The target is a PqqD family peptide modification chaperone from Halobacillus, or possibly one domain of it.

Target sequence: MRPLLKRKKQYEVVEMDKEWMVLDLEAYTITTLNEVGSFCWSILHEDKSLEDMVEMVAEEYRMEPRDVEHDVTLFINKMKHVGLIEHVS

Its site is largely helical and rich in acid, with Glu55, Glu59 and Glu60 in a helix and Glu64 in the following loop. Trp20, Phe39 and Pro65 offer nonpolar surface. The binder is an antibody Fv.

Starting sequences: VH: EVKLVESGGGLVKPGGSLKLSCAASGFDLQYYHMSWIRQTPEKRLEWVATIASMTQATYYPDSVKGRFTISKDNARNTLYLQMSSLRSGDTALYYCTRPSVTTAGIDVWGQGTTVTVSS VL: DVLMTQTPLSLPVSLGDQASISCRSSQSLLTSNGVNRLEWYLQKPGQSPKLLIYKASNRASGVPDRFSGSGSGTDFTLKISRVEAEDLGVYYCFQRLYGTYTFGSGTKLEIK

Heavy- and light-chain residues carry the prefixes H: and L:, while target residues have none. Numbering runs sequentially along each chain rather than following an antibody scheme. Nothing here is measured: every structure and outcome is computed. Each design is made from, and compared with, the best so far, called the template.

Suppose someone swaps in asparagine in place of H:Tyr31 and glutamine in place of L:Arg96. Is that an upgrade for predicted binding?

Result: No, a predicted downgrade. In the template, H:Tyr31 rests against Ser42 and His45, and L:Arg96 forms a salt bridge with Glu59. The variant cannot be placed reliably, but losing the ring, the charge or both may be the cause.

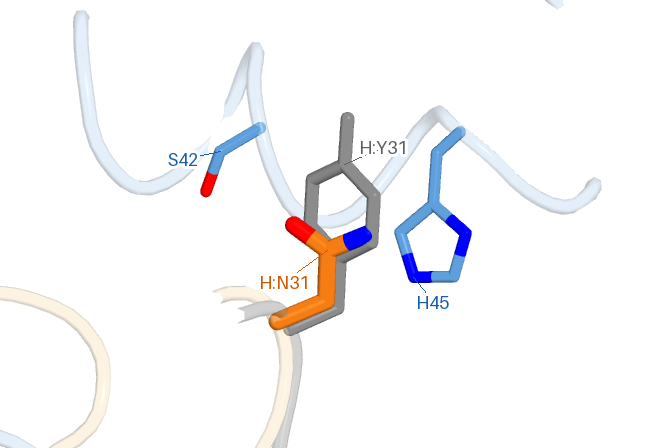
Asparagine in place of H:Tyr31, overlaid on the template's pose near Ser42 and His45, with the old side chain gray, the new one orange and target residues blue. Each close-up shows one of several predicted models, with close polar atoms joined by dashes; the discussion ignores those that don't recur across predictions.

How does predicted affinity change with phenylalanine in place of H:Tyr31 and histidine in place of H:Thr55?

Result: Predicted affinity falls. H:Thr55 hydrogen-bonds to Glu60 through both backbone and side chain, and lies against Tyr61. A bulkier histidine may disturb that fit, although the new pose is uncertain and the loss of the tyrosine hydroxyl could also matter.

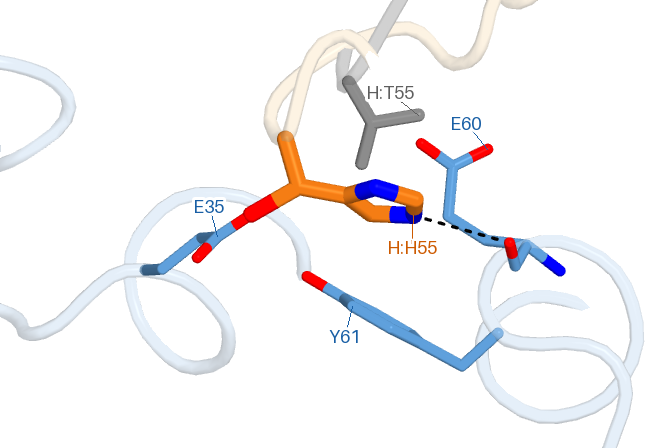
Histidine in place of H:Thr55, with Glu35, Glu60 and Tyr61.

Does alanine in place of L:Val35, with tyrosine in place of L:Arg96, weaken or strengthen the modelled association?

Result: It weakens the modelled association. L:Val35 only grazes Glu55, whereas L:Arg96 pairs with Glu59. No dependable structure emerges. Both designs lacking this arginine lose ground, which suggests that its charge helps, though neither changes it alone.

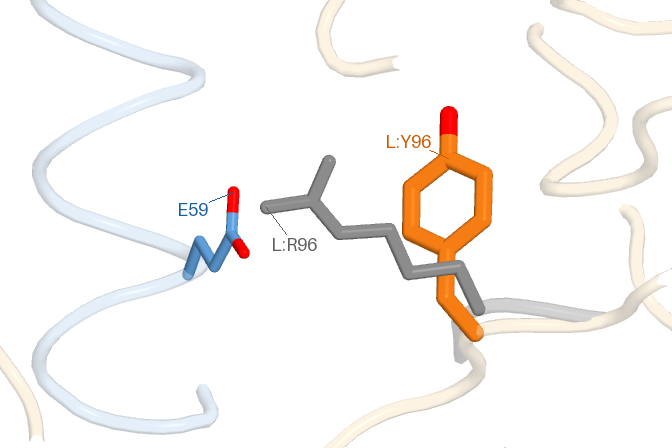
Tyrosine in place of L:Arg96, overlaid on the template's pose beside Glu59.

Would leucine in place of L:Thr31 be an upgrade for predicted binding?

Result: Yes, a predicted upgrade, and this design becomes the template. Both side chains sit against Pro65 from the first light-chain loop, but the larger, nonpolar leucine probably suits the proline ring better. Elsewhere, H:Met54 gains contact with Ser38.

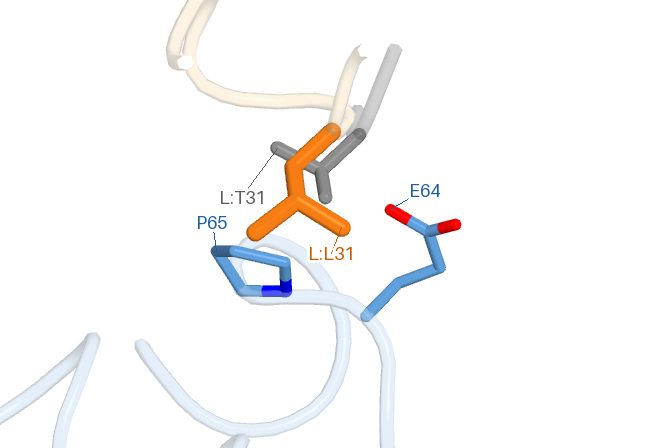
Leucine in place of L:Thr31, with Glu64 and Pro65.

What happens to predicted affinity with leucine in place of H:Tyr32?

Result: Predicted affinity falls sharply. The tyrosine merely brushes His45 and Glu46, and the variant has no trustworthy pose, so the contacts do not explain the loss. The ring may support the shape of the first heavy-chain loop.

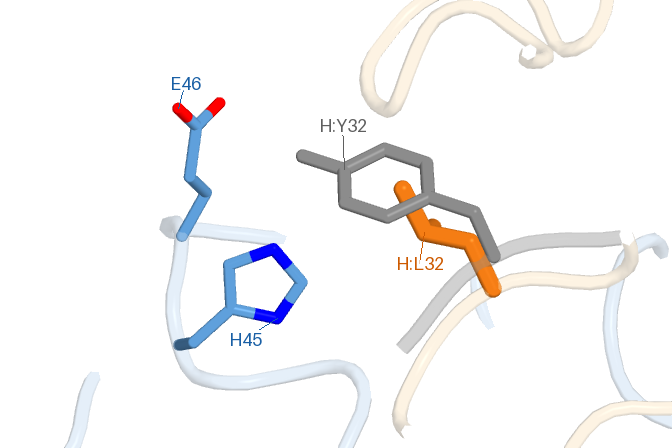
Leucine in place of H:Tyr32, with His45 and Glu46.

Does arginine in place of H:Gln30 weaken or strengthen the computed association?

Result: It strengthens the computed association, and the arginine joins the template. Glutamine lightly touches Glu15 and Trp20, while arginine just reaches Glu15. With so little direct contact, longer-range attraction to the acidic surface is a plausible reason.

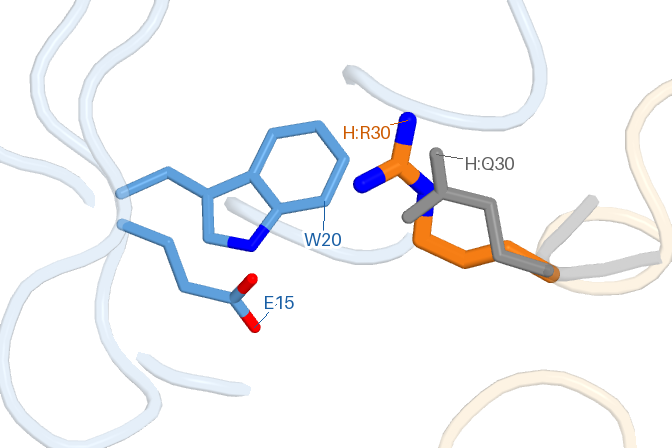
Arginine in place of H:Gln30, with Glu15 and Trp20.

Suppose the binder has phenylalanine in place of H:Tyr31 and arginine in place of H:Ala52. Is an upgrade in binding expected?

Result: No, a downgrade is expected. Where alanine hardly meets Glu60, arginine forms salt bridges with Glu35 and Glu60. However, H:Thr55 loses its hydrogen bonds and packing with Glu60, and H:Phe31 only skims Ser42 and His45. The new charge pairs apparently fail to repay these losses.

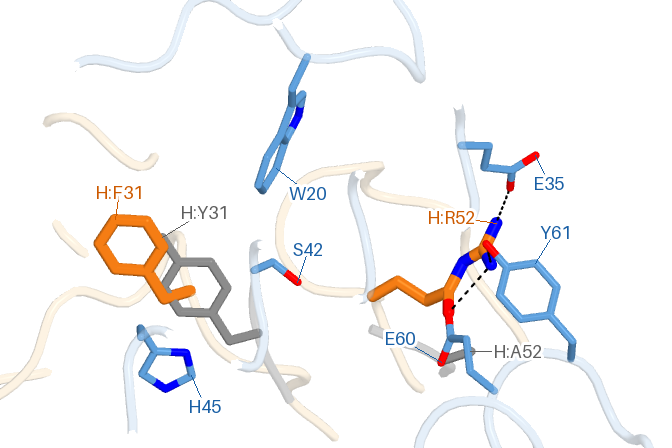
Phenylalanine in place of H:Tyr31 and arginine in place of H:Ala52, with Glu35, Ser42, His45 and Glu60.

How does predicted affinity respond to tyrosine in place of L:Arg37?

Result: Predicted affinity drops steeply. L:Arg37 makes a salt bridge with Glu59 that neutral tyrosine cannot reproduce. The variant's placement is unresolved, but this lone substitution shows that the arginine matters, probably for its charge and reach.

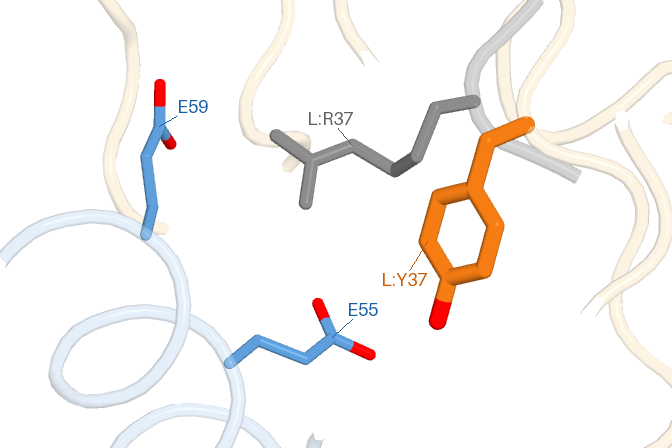
Tyrosine in place of L:Arg37, overlaid on the template's pose near Glu55 and Glu59.

Is the modelled association weaker or stronger with serine in place of H:Ala52 and tyrosine in place of L:Leu31?

Result: It is modelled as much weaker. In the template, the alanine sits at the edge of Glu60 and the leucine lies against Pro65. Tyrosine may be too bulky beside the proline, but without a reliable structure or separate tests, neither substitution can take the blame.

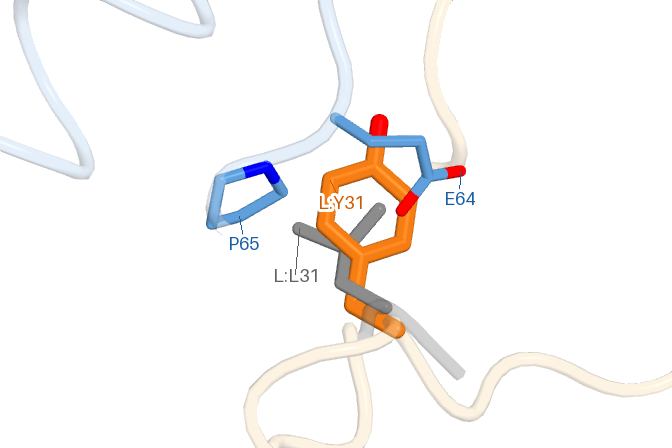
Tyrosine in place of L:Leu31, with Glu64 and Pro65.

Would aspartate in place of H:Arg30 upgrade predicted binding?

Result: No, it is a predicted downgrade. Arginine's light touch on Glu15 gives way to no lasting target contact. Arginine outperforms both neutral glutamine and negative aspartate here, consistent with a preference for positive charge near Glu15.

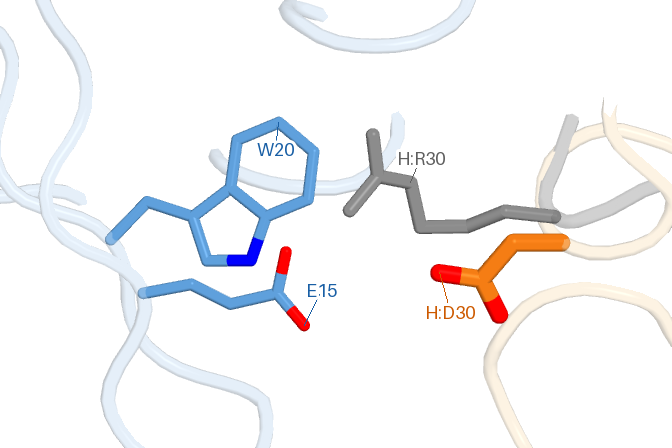
Aspartate in place of H:Arg30, with Glu15 and Trp20.

What change in predicted affinity follows from asparagine in place of H:Thr55 and histidine in place of L:Lys55?

Result: Predicted affinity falls a long way. The threonine hydrogen-bonds to Glu60, and the lysine pairs with Glu55 despite lying near the like-charged Arg2. The new arrangement is unclear. Histidine, shorter and mostly neutral, probably gives up the salt bridge, and asparagine may fit Glu60 poorly.

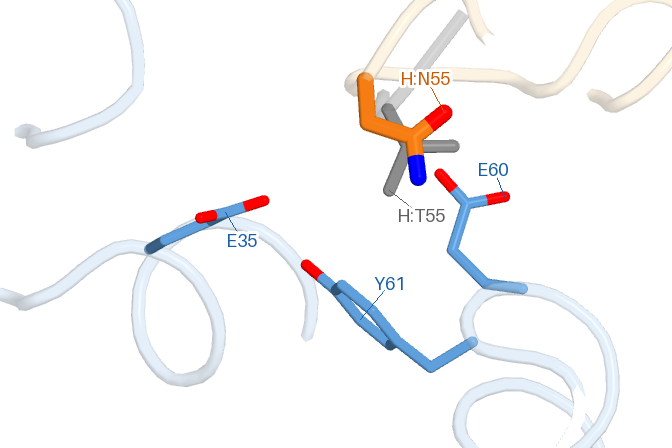
Asparagine in place of H:Thr55, with Glu35, Glu60 and Tyr61.

Does asparagine in place of H:Thr55, with tryptophan in place of L:Ser32, weaken or strengthen the predicted association?

Result: It greatly weakens the predicted association. The small L:Ser32 hydrogen-bonds to Glu64 and to the backbone of Arg66, while H:Thr55 holds Glu60. Either close polar fit could be disrupted, though no convincing pose is available to show how.

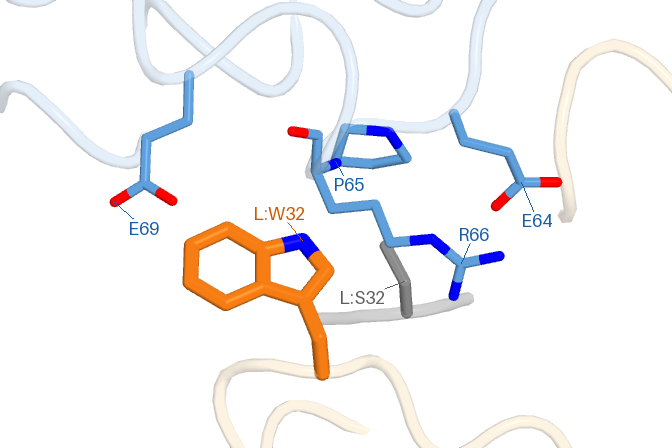
Tryptophan in place of L:Ser32, with Glu64, Pro65, Arg66 and Glu69.

Suppose someone puts phenylalanine in place of both H:Tyr31 and H:Met54. Is that an upgrade for computed binding?

Result: Yes, a computed upgrade, and both enter the template. H:Phe31 keeps the contacts with Ser42 and His45. H:Phe54 retains methionine's packing against Trp20, Ser38 and Phe39 and its backbone hydrogen bond to Glu60, and also reaches Lys18 and Glu35. A ring plausibly fills this partly aromatic patch better, although neither substitution is tested alone.

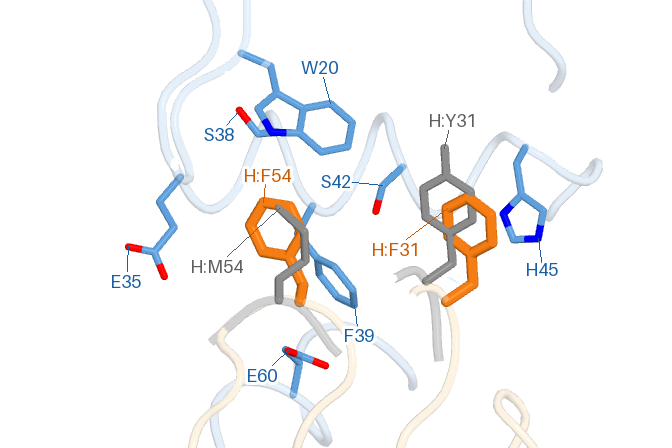
Phenylalanine in place of H:Met54 and H:Tyr31, with Trp20, Glu35, Ser38, Phe39, Ser42, His45 and Glu60.

Where does predicted affinity go with valine in place of H:Tyr32 and tryptophan in place of L:Ser32?

Result: Predicted affinity falls heavily. Valine loses tyrosine's faint contact with Glu46. Tryptophan lies against Pro65, Arg66 and Glu69 but makes none of serine's hydrogen bonds. L:Leu31 and L:Asn33 leave Pro65, and L:Lys55 loses its salt bridge with Glu55, although L:Tyr101 gains a hydrogen bond to Glu59. The large ring seems to displace the light-chain loop, and removing H:Tyr32 may add to the cost.

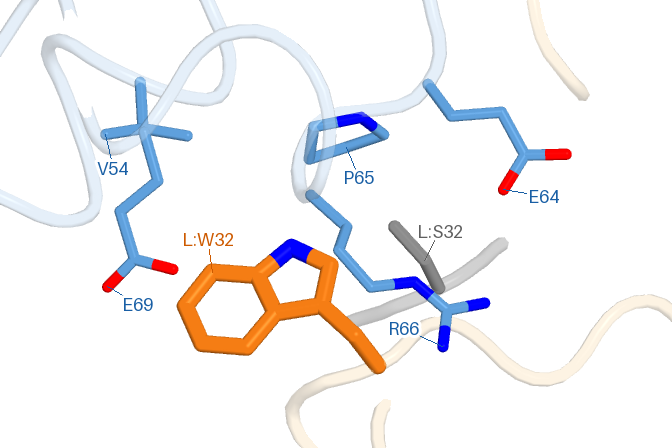
Tryptophan in place of L:Ser32, with Val54, Glu64, Pro65, Arg66 and Glu69.

Does arginine in place of H:Ala52, with asparagine in place of L:Tyr101, weaken or strengthen the modelled association?

Result: It strengthens the modelled association, and both are kept. Alanine only grazes Glu60, but arginine presses against Glu59 and Glu60, forming a salt bridge with Glu59 and a hydrogen bond to its backbone. This time H:Thr55 keeps its hold on Glu60. Asparagine gives up tyrosine's marginal contact with Glu59, perhaps making room for the arginine, though the template has also changed since the earlier H:Arg52 design. Among other shifts, H:Phe54 trades Glu35 for Glu60, and L:Tyr98 meets Ala58 while losing a hydrogen bond to Glu64.

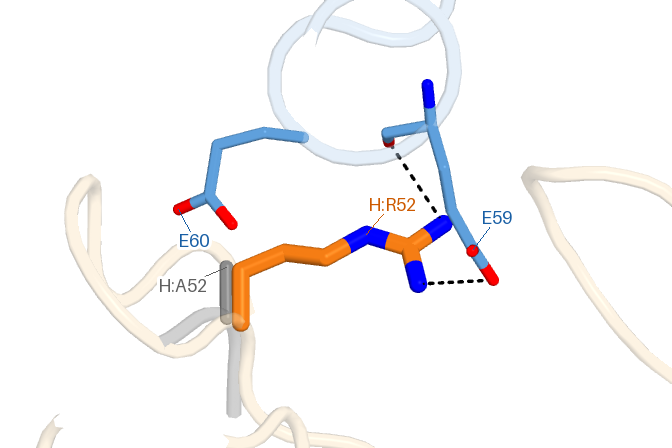
Arginine in place of H:Ala52, with Glu59 and Glu60.

This last design is the best overall, carrying H:Arg30, H:Phe31, H:Arg52, H:Phe54, L:Leu31 and L:Asn101. Its predicted binding is far better than that of the starting design, with moderate confidence in the modelled interface.

Final sequences: VH: EVKLVESGGGLVKPGGSLKLSCAASGFDLRFYHMSWIRQTPEKRLEWVATIRSFTQATYYPDSVKGRFTISKDNARNTLYLQMSSLRSGDTALYYCTRPSVTTAGIDVWGQGTTVTVSS VL: DVLMTQTPLSLPVSLGDQASISCRSSQSLLLSNGVNRLEWYLQKPGQSPKLLIYKASNRASGVPDRFSGSGSGTDFTLKISRVEAEDLGVYYCFQRLYGTNTFGSGTKLEIK

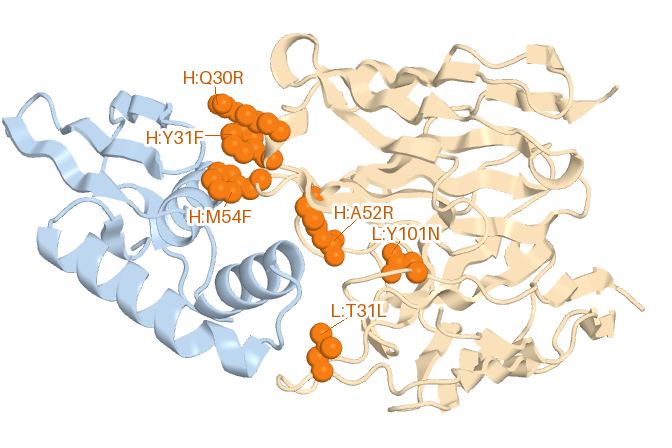
The whole final complex, with the target pale blue, the binder pale orange and side chains that differ from the start as orange spheres.

The predictions favor positive side chains facing this target's glutamates: L:Arg37 and H:Arg52 at Glu59, L:Lys55 at Glu55, and H:Arg30, which forms a salt bridge with Glu15 in the final model. H:Arg52 succeeds only in the design that also has L:Asn101. Small hydroxyl-bearing residues supply the close hydrogen bonds, with H:Ser53 and H:Thr55 at Glu60 and L:Ser32 at Glu64 and Arg66. For packing, the favored choices are leucine at L:31 against Pro65 and, taken together, phenylalanines at H:54 against Trp20 and Phe39 and at H:31 against Ser42 and His45.

The predictions argue against removing the basic residues, putting an acid near Glu15, crowding the positions of L:Ser32 or H:Thr55, or exchanging H:Tyr32 for an aliphatic residue, however slight its contacts look. They also disfavor new salt bridges that come at the expense of the hydrogen bonds to Glu60.